Target, an invasion associated locus B family protein from Acinetobacter: MSKGPISILHVNHQYIVNIGEKHLKDNPAFIHIDNKEILQEREGLFRNGSELIKQFKGGNYAFTRFQNNKKQLIENKISLDGFTDAFNDMEAQFSKLGADRNYSF

Starting binder, a 120-residue nanobody (VHH): QVQLVESGGGLVQPGGSLRLSCAASGFTLSNYGMSWVRQAPGEGFEWVSSILSSGTTYDGDSAKGRFTTSRDDAKNTLYLQMSNLQPEDTGVYYCATAVGFTGFQLFASWGQGTQVTVSS

Modelled complex:
């Protein structure tokens, strides 16, 4: 598993996206998809990740950069090939678990 | 309704041990791959370990040799046995159903977490 993965969590009715891990306190993480605008958030925490997810579905590569808590610069080039299929599988799991029970949020 | 409830966290000194539990309700835990993940304040999520429906386990780099993931199907409960804990292990620990591929971790469901604090 590569260092500094992208994590997506389905929380209630929205998605949280985290870029990287073990960040240097208060430092930003940066991401851009292909040649699009660089986005950033403190310690990589995008509390509303909907725009990033749209870009993941439409893009080829995500480029990430952050400084970890050991002051190392971590950079990744992550293929988005297969992202839409994996995202749909996550949504199917979420729906199946909810649909099998009286699911309440 | 589907729920995952983590418990067993607490304050422990370096070198100590804790066993975390994840009680599942509303679904049969062993039908899914499950993962433990953690997050310290201001950090991203870090994958700790996974257990497949078959019972096969996989450990992240930080967990190798120190943490053991197991499952009790009769109690519909997932466990994380942690030993030789260090301050760097401090964080909120979540159990989750997850889908992953290279560079991504996608979590479909998770609990509210249990706090682990390692401090002298």
């Amino acid at each position: 598993m590569s260092k500094g993965p992208i994590s997506i969590l389905h929380v209630n009715h929205q998605y949280i996206v985290n870029i990287g891990e073990k960040h240097l306190k208060d430092n930003p993480a940066f991401i851009h998809i292909d040649n699009k605008e660089i986005l950033q958030e403190r310690e990589g925490l995008f509390r509303n990740g909907s725009e990033l997810i749209k870009q993941f579905k439409g893009g080829n590569y995500a480029f990430t950069r952050f400084q970890n808590n050991k002051k190392q610069l971590i950079e990744n080039k992550i293929s988005l090939d297969g992202f839409t299929d994996a995202f749909n599988d996550m949504e199917a799991q979420f729906s199946k678990l909810g649909a099998d029970r009286n699911y309440s949020f | 309704q589907v729920q995952l409830v983590e418990s067993g966290g607490g304050l422990v000194q370096p070198g100590g041990s804790l066993r975390l539990s994840c009680a599942a309700s509303g679904f049969t835990l062993s039908n899914y791959g499950m993962s433990w993940v953690r997050q310290a304040p201001g950090e991203g999520f870090e994958w700790v370990s996974s257990i497949l429906s078959s019972g096969t386990t996989y450990d992240g780099d930080s967990a190798k040799g120190r943490f053991t993931t197991s499952r009790d199907d009769a109690k519909n409960t997932l466990y994380l046995q942690m030993s030789n804990l260090q301050p760097e292990d401090t964080g909120v620990y979540y159990c989750a159903t997850a889908v992953g591929f290279t560079g991504f971790q996608l979590f479909a469901s998770w609990g509210q977490g249990t706090q682990v604090t390692v401090s002298s």

The site on the target includes the N-terminal segment and adjoining strand (M1 to V11), a helical surface (F83 to L97) and the C-terminal tail. Numbering is sequential along each chain rather than by an antibody scheme, and residues belong to the binder unless marked as the target's. All structures and effects come from computational predictions, and none is measured. Each variant is built on and compared with the best design so far, called the reference. This is initially the starting binder, which has no reliably modelled position on the target.

## Variant 1: L106S+F107W

L106S+F107W is predicted to be unfavorable for binding. In CDR3, it replaces a hydrophobic leucine with a small polar residue and enlarges the neighboring aromatic ring. Neither variant nor reference is placed reliably, so contacts cannot explain the decline.

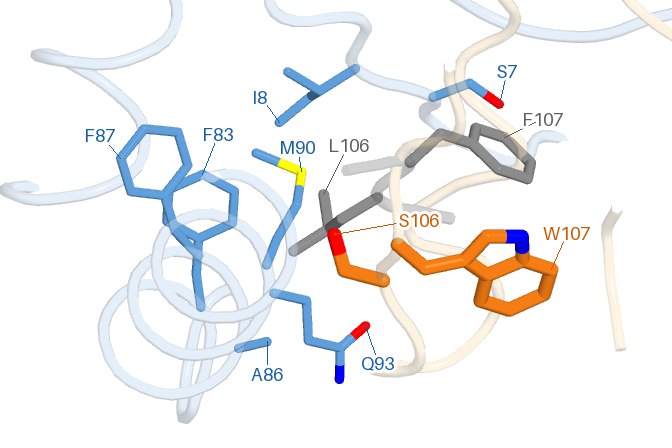
L106S+F107W near target I8, F87 and M90, with old side chains in gray, new ones in orange and target residues in blue. Throughout, dashed lines are the polar contacts of just the one model drawn; the discussion ignores those that don't recur across predictions.

## Variant 2: F107V

The modelled interface of F107V is likely worse than that of the reference. The complex remains uncertain, so no lost contact can be identified. Valine is still hydrophobic, which suggests that hydrophobicity alone does not replace the ring at this CDR3 position.

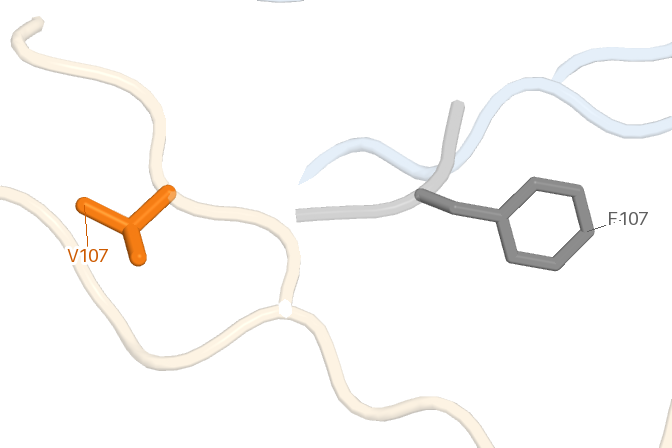
F107V, with the old binder laid onto the new pose and no target residue close enough to be drawn.

## Variant 3: F107Y

With F107Y, predicted affinity holds. The variant does adopt a defined position, in which Y107 lies against target L9 and forms backbone-to-backbone hydrogen bonds with target I8 and H10. Such strand-like pairing does not use the added hydroxyl, consistent with the lack of a gain. The starting binder remains the reference.

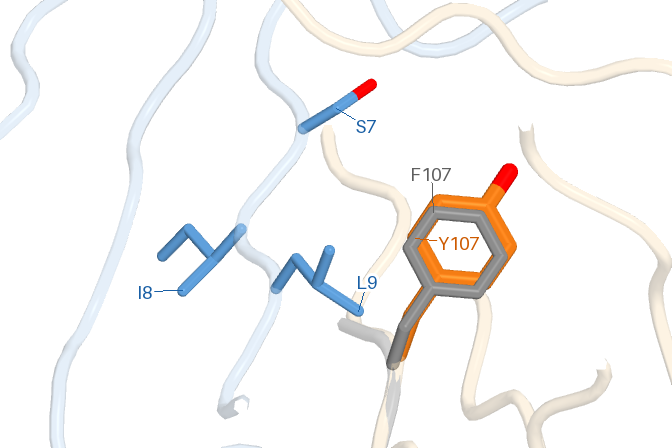
F107Y with target S7, I8 and L9.

## Variant 4: F104Y+S109R

F104Y+S109R is expected to reduce affinity. It adds a hydroxyl to one CDR3 ring and a long, positively charged side chain further along the loop. With no dependable complex before or after, the loss cannot be traced to a contact or to either substitution.

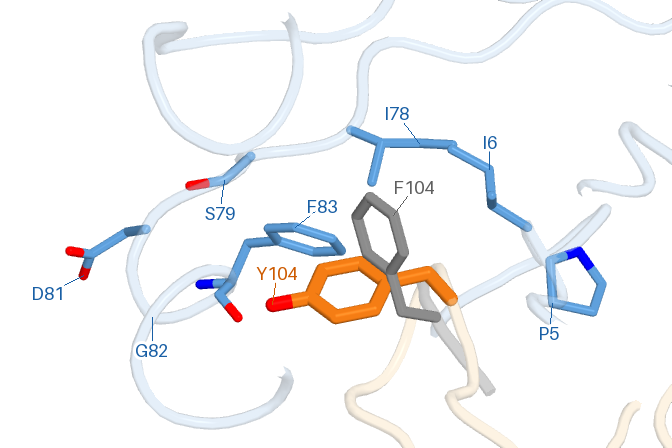
F104Y near target I6, I78 and F83.

## Variant 5: Y58S

Y58S is predicted to be favorable for binding. The binder now takes up a defined position, with S58 in CDR2 just grazing target M1. So light a contact suggests that the benefit comes from removing a bulky ring beside the target's N-terminus. Y58S is carried forward.

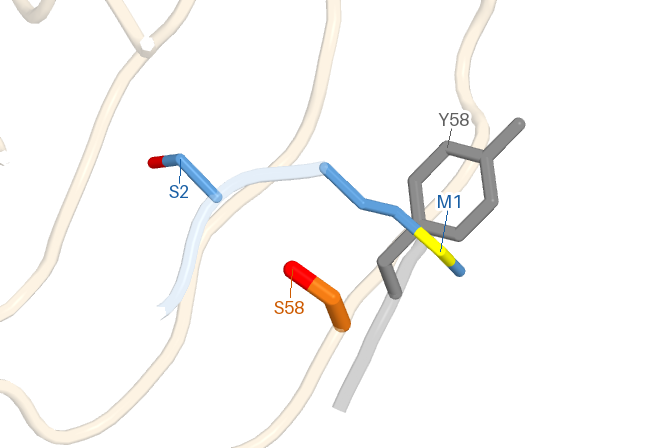
Y58S with target M1 and S2.

## Variant 6: Y32F+S58N

Y32F+S58N likely gives a poorer modelled interface than the reference. Y32 in CDR1 rests on target Q93 and L97 in the reference, and S58 is close to target M1. With the tyrosine hydroxyl removed and position 58 enlarged, the binder is no longer placed reliably. Either change could be responsible.

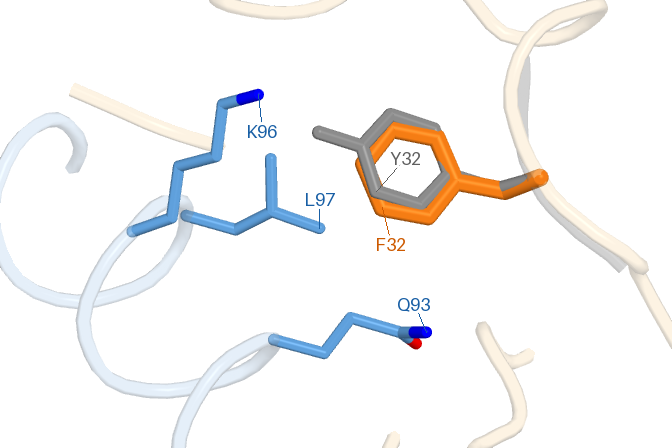
Y32F with target Q93, K96 and L97, the variant laid onto the earlier design's pose.

## Variant 7: S58L+A98L

As a result of S58L+A98L, predicted affinity falls sharply. Both original residues are small and make only marginal contact, S58 with target M1 and A98 in CDR3 with target Q93. With two leucines the complex becomes uncertain. Crowding is plausible, although the pair does not show at which position.

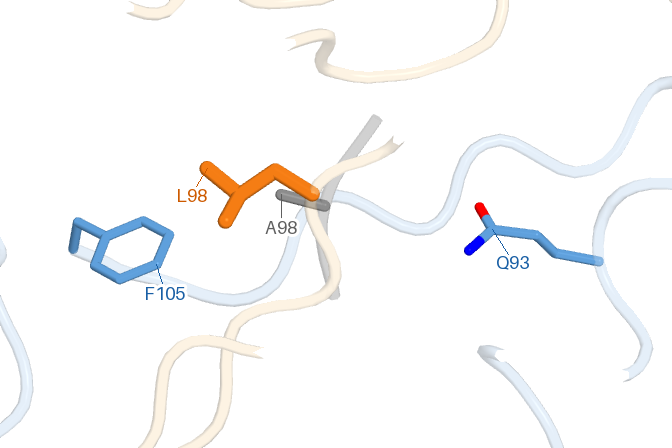
A98L with target Q93 and F105.

## Variant 8: A108G

A108G is an affinity-enhancing change in the model. A108 in CDR3 sits against target M90, Q93 and F94, whereas glycine only brushes target H10 and F94. Elsewhere, L106 trades target I8 for F87, and framework F45 gains target N18. T97 loses a hydrogen bond to target Q93, and V99 leaves target D89. Since local packing decreases, the gain may come from the loop settling differently against the helix. A108G joins the reference.

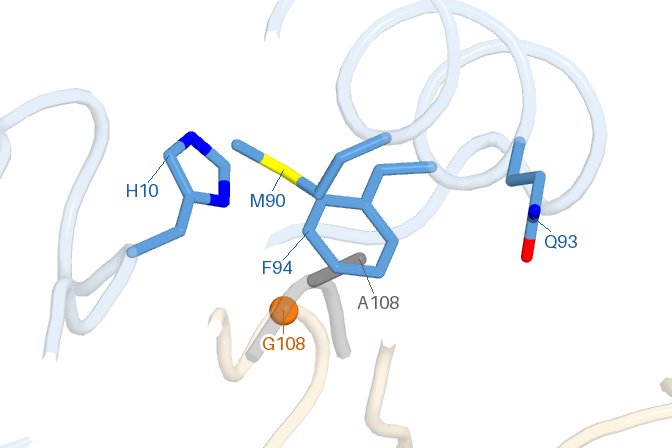
A108G with target H10, M90, Q93 and F94.

## Variant 9: Q105M+L106A

Q105M+L106A is computed to favor binding. M105 retains the glutamine's backbone hydrogen bonds with target I6 and I8 and adds packing against target M1 and K3. At position 106, contact shifts from target F87 and M90 to M90 and F94.

Other CDR3 residues also engage the helix: T97 meets target L97, V99 meets target F94 and F101 meets target M90. Framework F45 and E46 lose contact with target N18 and E21, respectively. The smaller alanine may let the loop lie closer to this hydrophobic surface, but its share cannot be separated from the methionine's. Both substitutions are kept.

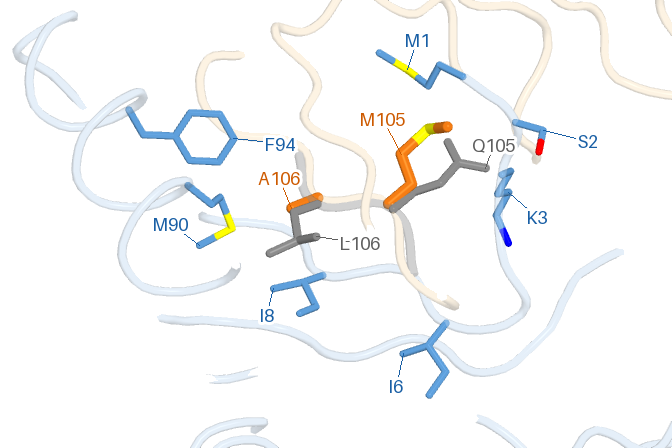
Q105M+L106A with target M1, K3, I6, I8, M90 and F94.

## Variant 10: L52H+S109A

The modelled interface of L52H+S109A is likely on a par with that of the reference. In CDR2, the leucine's packing on target M1 dwindles to a light touch with histidine. A109 skims target A99 as well as target L97, which the serine already reaches. Both positions appear peripheral, though opposing effects could cancel. Neither substitution is kept.

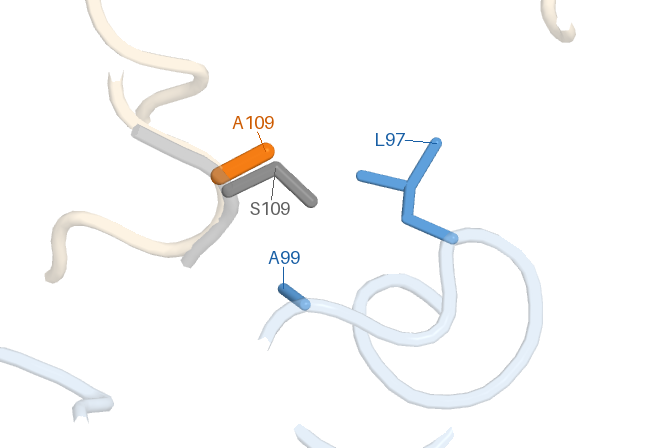
S109A with target L97 and A99.

## Variant 11: S58Y

Restoring the tyrosine with S58Y lowers predicted affinity. In the current reference, S58 hydrogen-bonds to the backbone of target M1. Tyrosine replaces this bond with packing on the same residue, and a new bond from the G44 backbone to target E43 does not compensate. A short polar side chain appears better suited to this end of the target chain, in agreement with variant 5.

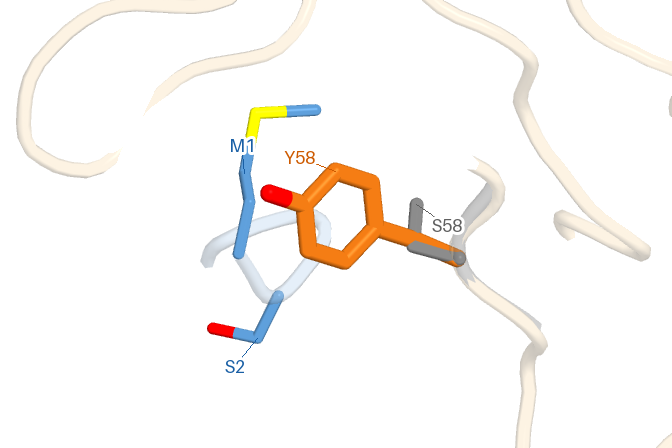
S58Y with target M1 and S2.

## Variant 12: A98V

A98V is expected to be affinity-neutral. Alanine makes only glancing contact with target M1, and valine has no consistent partner. Framework residues 42 to 44 gain contacts with target R42 and E43, without net benefit. Position 98 thus seems to tolerate modest enlargement, but the reference keeps alanine.

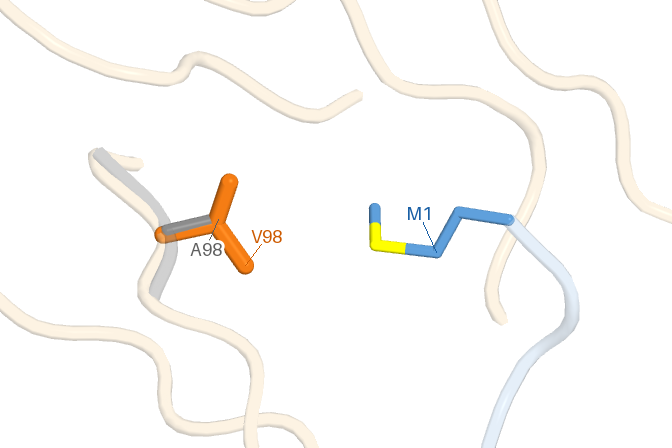
A98V with target M1.

## Variant 13: T102H+F107S

T102H+F107S is predicted to be strongly unfavorable for binding. In the reference, T102 in CDR3 only grazes target I78 and S79, while F107 pairs through its backbone with target I8 and H10. The variant has no reliable placement. Serine could form the same bonds, so the ring may help hold the loop in shape, as variants 2 and 3 would also suggest. A penalty from the histidine cannot be excluded.

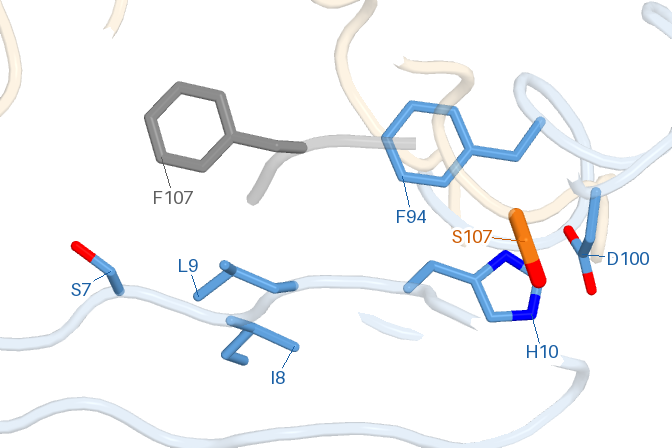
F107S with target I8, L9 and H10, the variant laid onto the earlier design's pose.

## Variant 14: S58F

S58F likely gives a much poorer modelled interface than the reference. As with tyrosine, the hydrogen bond to the target M1 backbone gives way to packing, and the G44 backbone bonds to target E43. This supports a preference for a small polar residue, although the contacts do not explain why phenylalanine fares worse than tyrosine.

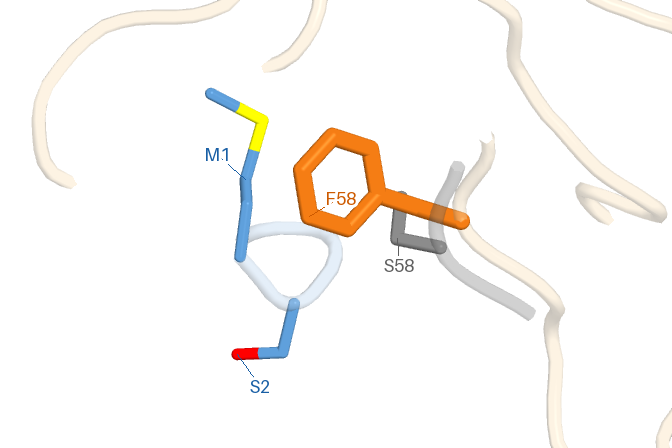
S58F with target M1 and S2.

## Variant 15: T102P+G108S

With T102P+G108S, predicted affinity increases. S108 hydrogen-bonds to target H10 and packs against it and target F94, both of which glycine only brushes. P102 keeps a faint contact with target I78 and may stiffen the loop. In the framework, W110 gains a hydrogen bond to the target H10 backbone, and Q112 meets target Y103.

The new contacts cluster around the serine, which may offer a polar interaction unavailable to glycine or alanine, but it is not tested without the proline. Both substitutions enter the reference.

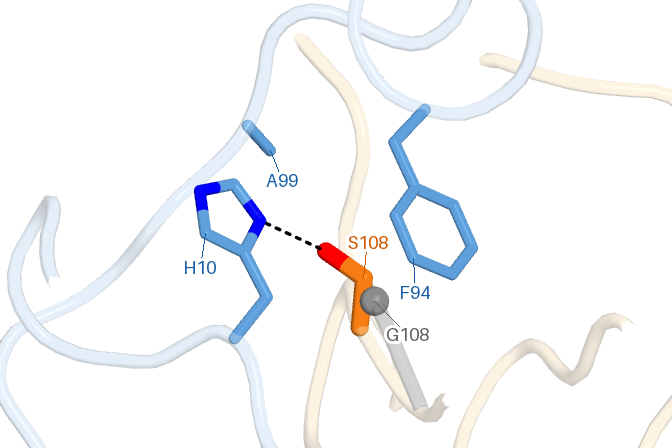
G108S with target H10, F94 and A99.

## Variant 16: S109G

S109G is predicted to be neutral for binding. The serine's slight contacts with target L97 and A99 disappear, while V99 gains contact with target Q93. As in variant 10, the hydroxyl at position 109 appears dispensable. The reference is unchanged.

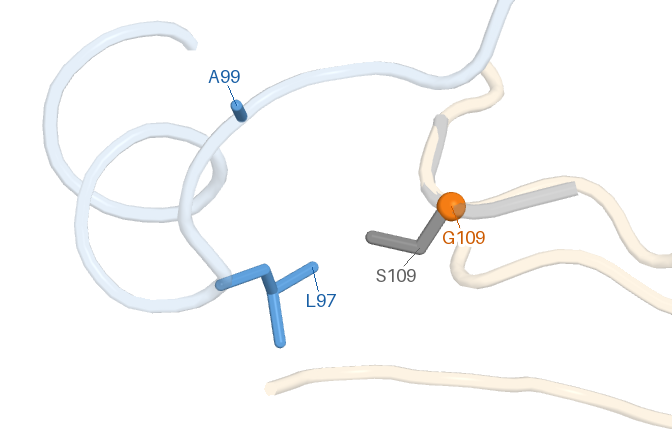
S109G with target L97 and A99.

## Best design and target preferences

The best design is variant 15, which differs from the start by Y58S+T102P+Q105M+L106A+A108S. Its interface is modelled with confidence, and its predicted binding is far better than that of the starting binder.

Final sequence: QVQLVESGGGLVQPGGSLRLSCAASGFTLSNYGMSWVRQAPGEGFEWVSSILSSGTTSDGDSAKGRFTTSRDDAKNTLYLQMSNLQPEDTGVYYCATAVGFPGFMAFSSWGQGTQVTVSS

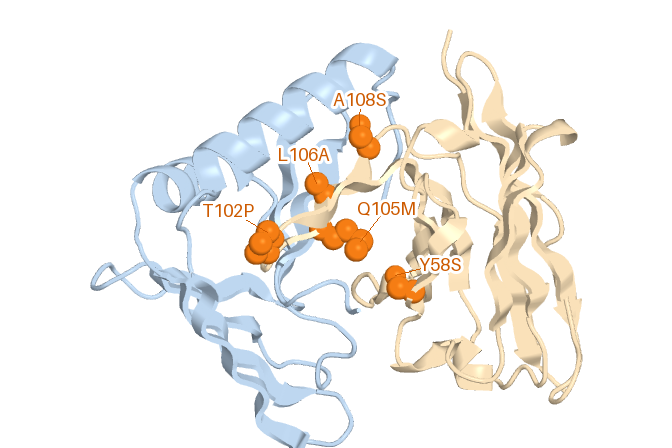
The final complex, with the target in pale blue, the binder in pale orange and side chains that differ from the start as orange spheres.

The predictions favor a CDR3 that pairs with the target's N-terminal strand while covering the adjacent hydrophobic surface. The backbones of G103, M105 and F107 bond to target I6, I8 and H10. F104 lies among target I6, I8, F56, L80 and F83, while V99, F101 and A106 together cover target F83, A86, M90 and F94.

Around this core, V2, F27, Y32 and T97 surround target L97. Framework F45 and W110 both pack on target L9 and F105, and E46 forms a salt bridge with target K22, though it lies near the like-charged target E21. These contacts are present in the model but are mostly untested by substitution.

The favored side chains are phenylalanine or tyrosine at 107, methionine at 105 paired with alanine at 106, and serine at 108 paired with proline at 102. Position 58 does best with serine beside target M1. Modest changes at 98 and small residues at 109 appear tolerated, with no predicted gain. The predictions argue against aromatic rings at 58 and against valine at 107. Asparagine or leucine at 58, serine or tryptophan at 107, and arginine at 109 also warrant caution, although each is tested only alongside another substitution.